The target is a bacterial four helix bundle protein.

Target sequence: MAEETKCFENLEAWKIARELTNRIYGLTREEPMARDFGFIDQIRRASVSVMNNLAEGHERGSSKEFVKFLFIARGSAGEVRSMLYVALDQGYMLRENFEDIRDLAIRCSQLCWGLIKYHLKNADWKTRIVTLALIFSSVLGFALTRYR

Starting binder: DSDDEVLERNMDNDDAFYEAAEAFLERVMARSDDDEFRQILARMVKAAKRQDKDALEALIDELIEWLRRNQ

The two are predicted to dock like this:
Amino acid sequence: MAEETKCFENLEAWKIARELTNRIYGLTREEPMARDFGFIDQIRRASVSVMNNLAEGHERGSSKEFVKFLFIARGSAGEVRSMLYVALDQGYMLRENFEDIRDLAIRCSQLCWGLIKYHLKNADWKTRIVTLALIFSSVLGFALTRYR
Amino acid sequence: DSDDEVLERNMDNDDAFYEAAEAFLERVMARSDDDEFRQILARMVKAAKRQDKDALEALIDELIEWLRRNQ
């Protein structure tokens, strides 16, 4: 279902990103993780980045720009997800808490993809190519060379 | 000018748009090592060269699905 709304606060993806961010901040206040300053700085910034890119993309007011920011937000959700494995492996969190927070990150990524698909599906073929060109020039260009 | 800017400027001129699309797709393909991605792009380049809108639309769908799986 498309989330056509006047404000980003009503986007389901943003609401899940907010919940994820709250869980990350709560997690990163716990000892001994709270003393791993570099780690908590990175995971907090990644979680806030999901929220901020969703908000900024929505505020830009065009489907092309929103799709671009949705890919960035999805990437940030993936970064949080990856860092949760570090938190688990360092013994910073219990497996049950890890699975719960990981599932929020996955849910957020899925909701971002739903919005990406909606906006690309409802554009004409030329607009879809323009949007792909924007995405490849700004977001995905470096990822395409990772298997060299 | 970026590829999206060149393409957007030419949206009202089919010949120019297909030419810009072909160039864009070739640049992206040249930068990728993924076989599936390169094959989709190669087919898109051929479709753009023959100005085959229906083939391009189907291949855009394939490319979008590849992006879903590989982001």

All structures and binding changes described here were predicted by computation, not measured.

## Round 1: Ala30, Ser32, Lys53

Ala30Gly in helix 2, Ser32Ala in the following loop and Lys53Gln in helix 4 were predicted to make the starting design bind far worse. Of these binder residues, only Lys53 had made substantial contact, against the target's Trp125. The variant could not be placed reliably, leaving no contacts to interpret, though glycine may have loosened helix 2.

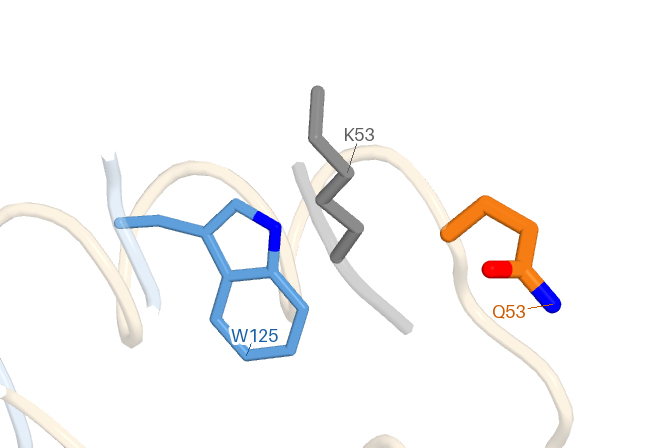
Lys53Gln, overlaid on the earlier pose, with the old side chain gray, the new one orange and target Trp125 blue. The close-ups each come from a single predicted structure, whose polar contacts are dashed; only those that persist from model to model count as bonds in the text.

## Round 2: Lys53, Asp54

Pairing Lys53Gln with neighboring Asp54Ala was expected to hurt badly. Gln53 no longer reached the target's Trp125, the binder shifted, and packing against target Leu144 and Arg74 was lost. Position 54 made no lasting contact either way, so any effect there was probably indirect.

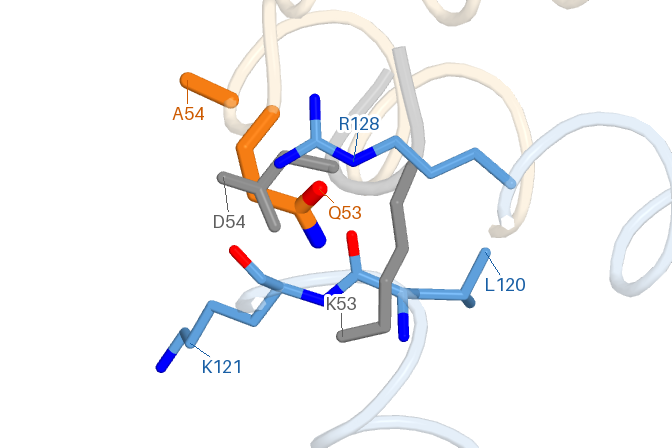
Lys53Gln and Asp54Ala with target Leu120, Lys121 and Arg128, the old binder overlaid on the new pose.

## Round 3: Ser32, Asp33

The loop changes Ser32Ala and Asp33Ser left predicted binding about the same. Position 33 exchanged a salt bridge with the target's Arg148 for a hydrogen bond to its backbone, perhaps an even trade, while position 32 lost only a glancing contact. The starting design remained the current lead.

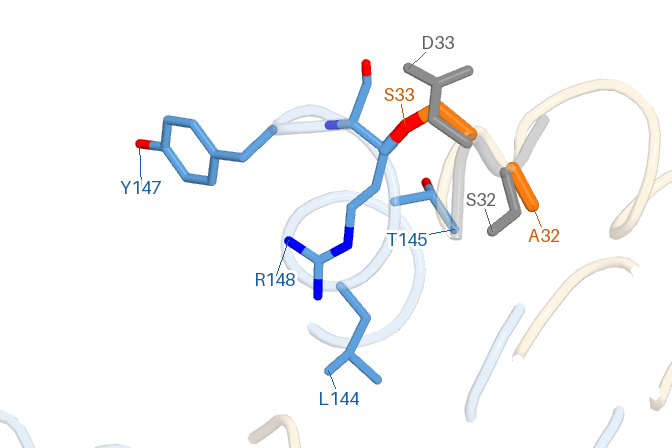
Asp33Ser and Ser32Ala with target Leu144, Thr145, Tyr147 and Arg148.

## Round 4: Asp4, Met11, Phe37

With Asp4Glu in helix 1, Met11Lys in the next loop and Phe37Leu in helix 3, the design was predicted to bind better and became the current lead. The longer Glu4 reached the target's Lys64 for a salt bridge and added packing against its Val130. Lys11 also met Val130 and hydrogen-bonded to target Thr127. Leu37 kept target Phe136 but gave up Leu144. The new polar contacts plausibly contributed, although no change was tested alone.

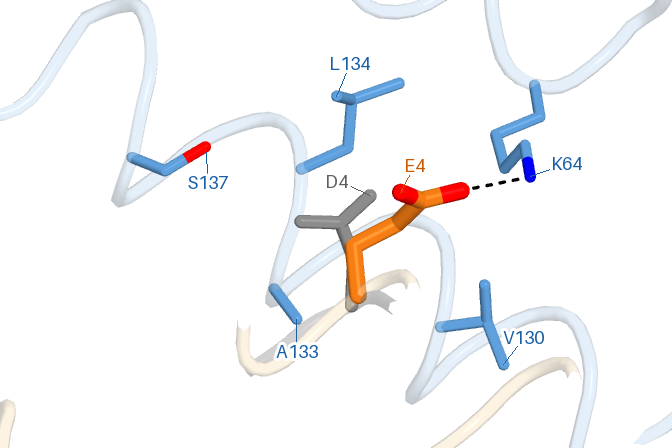
Asp4Glu with target Lys64, Val130, Ala133 and Leu134.

## Round 5: Lys11, Gln71

Lys11Ala and C-terminal Gln71Val were expected to make little difference, and neither was kept. Ala11 retained only the backbone hydrogen bond to the target's Lys126. Val71 lost a hydrogen bond to the backbone of target Phe71 but gained packing against Leu140. Either gains offset losses, or neither original side chain was essential.

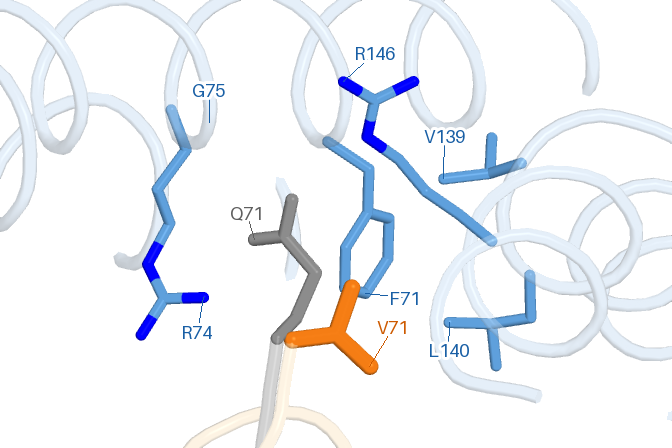
Gln71Val with target Phe71, Arg74 and Leu140.

## Round 6: Glu4, Glu8, Arg31

Glu4Trp and Glu8Leu in helix 1, with Arg31Leu in helix 2, gave a design predicted to bind worse. Both salt bridges to the target's Lys64 disappeared and packing against its Val130 thinned. Leu31 settled against target Thr145, apparently too little to repay the lost charge pairing.

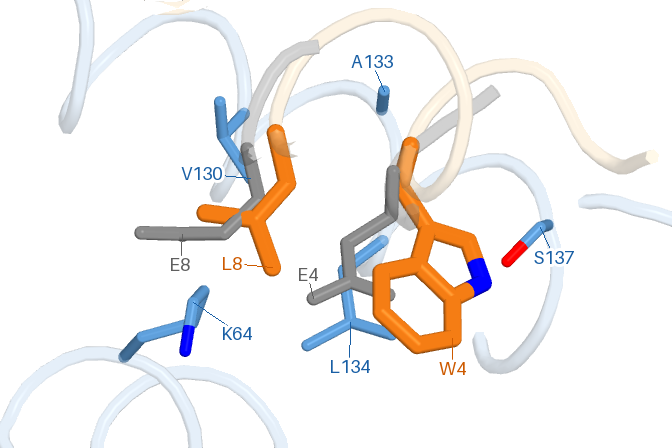
Glu4Trp and Glu8Leu with target Lys64, Val130, Ala133 and Leu134.

## Round 7: Leu25, Ile64

Leu25Phe in helix 2 and Ile64Val in helix 4 were expected to help, and both entered the current lead. Leu25 had made no consistent contact, whereas the larger ring reached the target's hydrophobic Ile129. Val64, one carbon smaller than isoleucine, still lay against target Trp113 and Leu120. Binder Leu56 eased away from target Trp125 and Ile129, suggesting that packing had been redistributed.

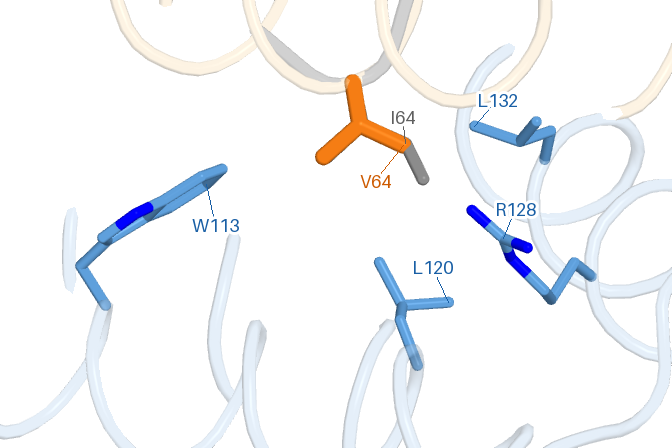
Ile64Val with target Trp113, Leu120, Arg128 and Leu132.

## Round 8: Lys53, Leu67

A variant with Lys53Trp and Leu67Phe, both in helix 4, was predicted to bind far worse. Trp53 still met the target's Trp125, but Phe67 left target Phe71 for Leu132 and Leu140. Binder Arg68 and Gln71 lost their hydrogen bonds to target Arg74 and Phe71, as though the bulkier ring had displaced the helix end.

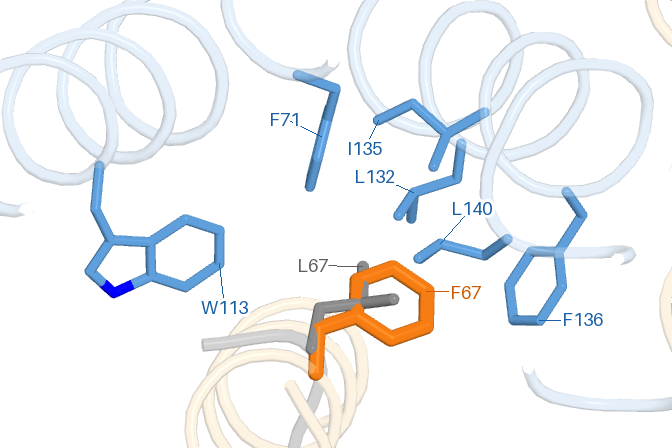
Leu67Phe with target Phe71, Leu132, Phe136 and Leu140.

## Round 9: Arg31, Lys53, Arg68

Together, Arg31Leu, Lys53Met and Arg68Val were expected to hurt greatly. Position 31 stayed marginal and Met53 preserved contact with the target's Trp125. Late in helix 4, Val68 lost the backbone hydrogen bond to target Arg74, and binder Gln71 lost its bond to target Phe71. Valine is a poor helix former and may have disturbed this backbone.

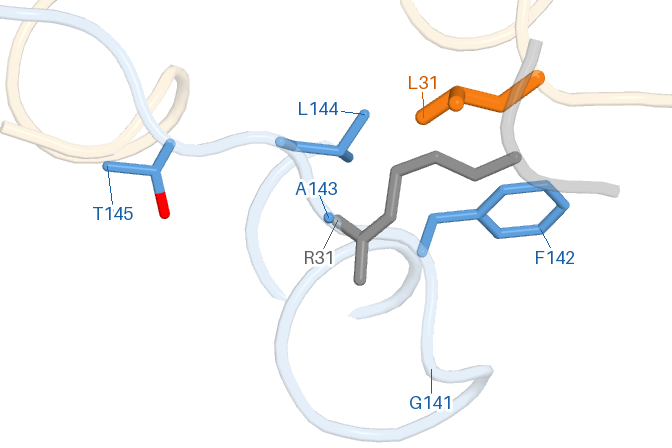
Arg31Leu with target Gly141, Leu144 and Thr145.

## Round 10: Val28, Leu63

Predicted binding was worse with Val28Pro in helix 2 and Leu63Phe in helix 4. Pro28 still touched the target's Phe136, but binder positions 37, 63 and 67 all lost that ring, and binder Arg68 approached the like-charged target Arg74. A helix-breaking proline, an oversized ring or both probably distorted the hydrophobic cluster.

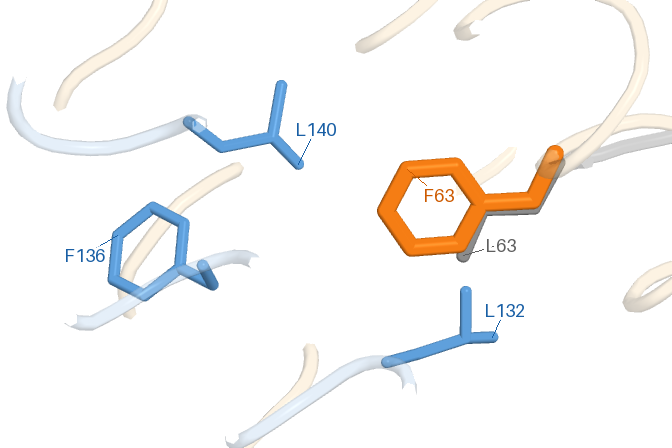
Leu63Phe with target Leu132, Phe136 and Leu140.

## Round 11: Asp3, Lys53, Gln71

Asp3His in helix 1, combined with Lys53Gln and Gln71Val, was expected to hurt. Position 3 only grazed the target's Ala133 either way, and Gln53 added a hydrogen bond to its Trp125. Val71 forfeited hydrogen bonds to target Phe71 and Arg74. That loss may have mattered, but round 5 had tolerated valine, so the cause remained uncertain.

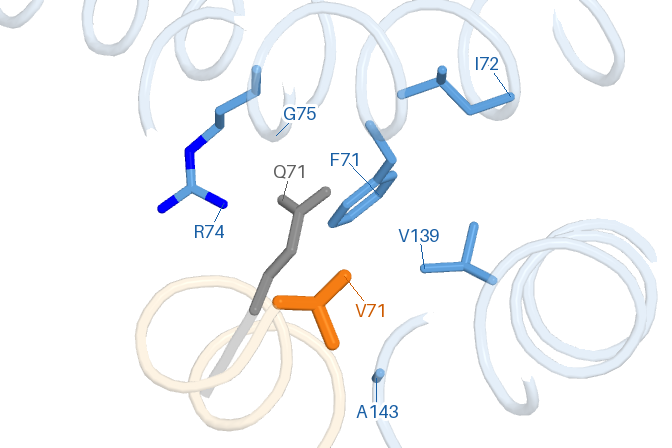
Gln71Val with target Phe71, Arg74 and Gly75.

## Round 12: Glu4, Glu8, Glu57

The design carrying Glu4Gln, Glu8Trp and Glu57Arg was predicted to bind worse. In helix 4, Arg57 lay against the target's Trp125 as glutamate had. Gln4 found a hydrogen bond to target Ser137 and Trp8 leaned on target Lys64, but both salt bridges were gone. As in round 6, Lys64 seemed to prefer acidic partners.

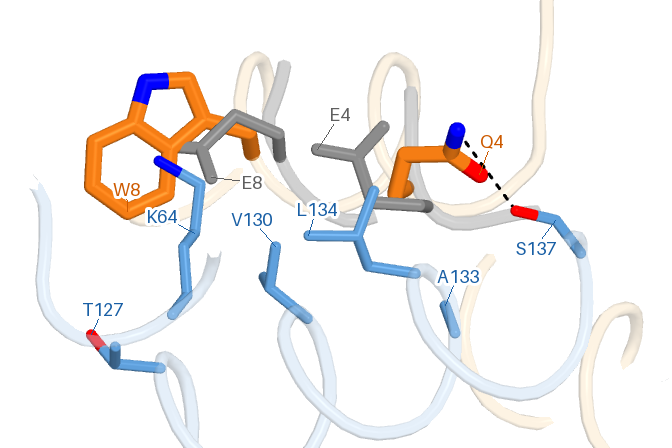
Glu4Gln and Glu8Trp with target Lys64, Val130 and Ser137.

## Round 13: Leu56, Val64

In helix 4, Leu56Phe and the reversion Val64Ile were expected to hurt. Both gained contact, Phe56 with the target's Trp125 and Ile129, and Ile64 with its Leu132. Yet binder Phe24 lost both Ile129 and Leu132, suggesting that the added bulk crowded out a well-placed ring.

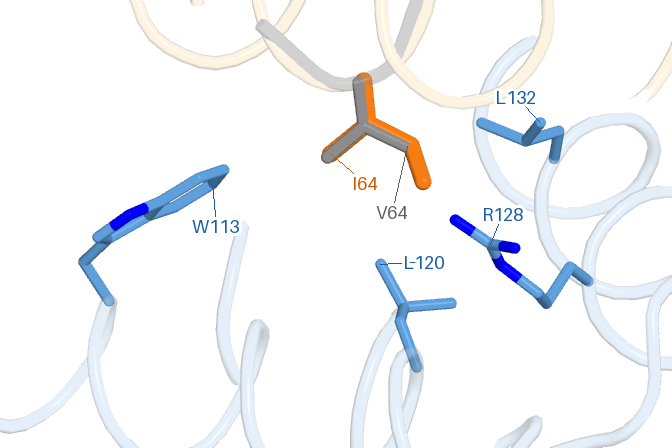
Val64Ile with target Trp113, Leu120 and Leu132.

## Round 14: Arg31, Arg68

Arg31Val with Arg68Glu made predicted binding far worse. Val31 picked up the target's Phe142, and Glu68 hydrogen-bonded to its Trp113. However, the bonds from binder positions 68 and 71 to target Arg74 and Phe71 vanished, and binder Leu67 left Phe71. The new contacts apparently could not replace that anchorage.

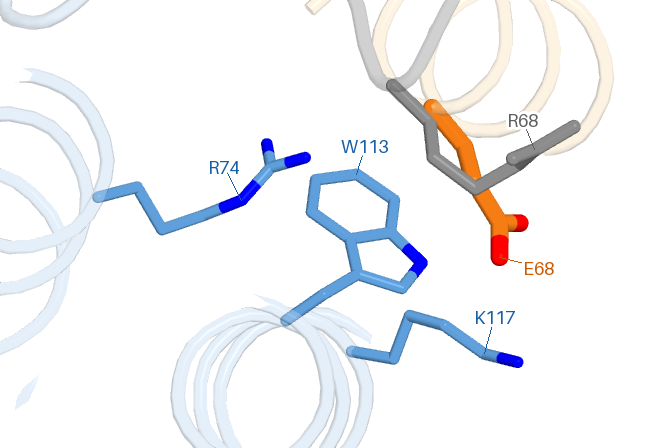
Arg68Glu with target Arg74, Trp113 and Lys117.

## Round 15: Ala21, Arg31, Leu37

Ala21His and Arg31Lys in helix 2, plus Leu37Met in helix 3, were expected to hurt severely. Lys31 reached the target's Phe142 and Met37 kept its Phe136. Where alanine had just brushed target Ile129, His21 pressed against it and Trp125, while binder Phe24 lost target Ile129 and Leu132. Crowding again looked likely.

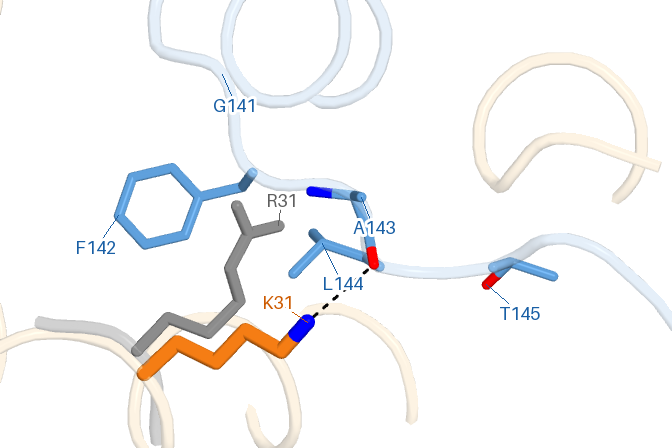
Arg31Lys with target Phe142, Leu144 and Thr145.

## Round 16: Phe17, Phe24

With Phe17Ile and Phe24Arg in helix 2, the binder was predicted to bind far worse. The rings had covered the target's largely hydrophobic stretch from Trp125 to Phe136. Ile17 lost target Ile129 and Val130, while Arg24 kept only target Ala133 and bonded to Ser137. The binder shifted and its Glu4 lost the salt bridge. A smaller side chain and a charged one presumably suited this greasy surface poorly.

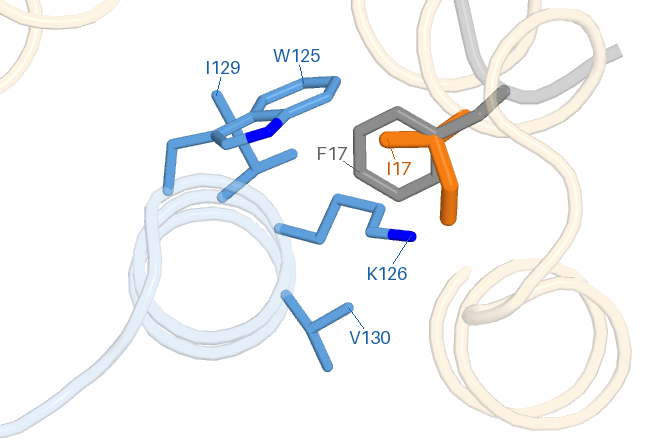
Phe17Ile with target Trp125, Lys126, Ile129 and Val130.

## Round 17: Phe17, Lys53

Phe17Tyr and Lys53Phe were expected to hurt a great deal. Both original residues had rested against the target's Trp125. No dependable binding arrangement emerged, so contacts could not explain the result, although burying tyrosine's hydroxyl may have been costly.

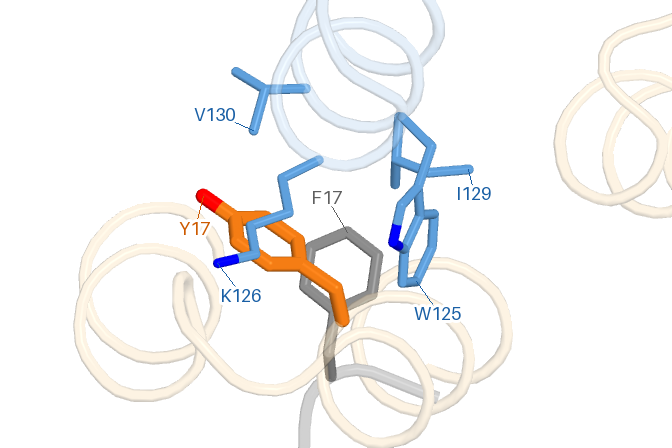
Phe17Tyr with target Trp125, Lys126, Ile129 and Val130.

## What the predictions favor

The best design came from round 7. Carrying Asp4Glu, Met11Lys, Leu25Phe, Phe37Leu and Ile64Val, it had a confidently modelled interface and was predicted to bind far better than the start.

Final binder: DSDEEVLERNKDNDDAFYEAAEAFFERVMARSDDDELRQILARMVKAAKRQDKDALEALIDELVEWLRRNQ

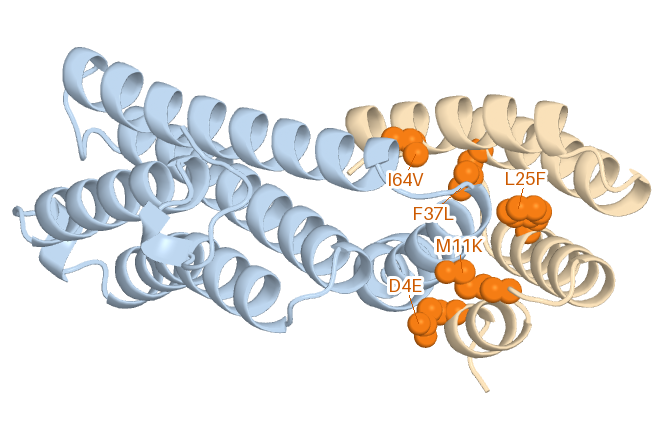
The final complex, with the target pale blue, the binder pale orange and side chains changed from the start as orange spheres.

The predictions favored a closely fitted hydrophobic center: binder phenylalanines at 17, 24 and 25 along the target's Trp125 to Phe136 stretch, aliphatic residues at 28, 37, 63 and 67 around its Phe136, and valine at 64 against its Trp113 and Leu120.

Around that center, they favored binder glutamates at 4 and 8 facing target Lys64, and binder Arg68 and Gln71 bonding to target Arg74 and Phe71, though positions 11 and 71 showed some tolerance. Binder Lys53 seemed worth keeping beside target Trp125, since every variant replacing it fared worse, albeit always with other changes.

They disfavored removing the helix 1 glutamates, putting polar groups at binder 17 or 24, introducing proline or glycine into helix 2, and adding bulk at 21, 56, 63 or 67. These preferences were inferred from combined changes, but repeatedly a new contact failed to repay the established one it displaced.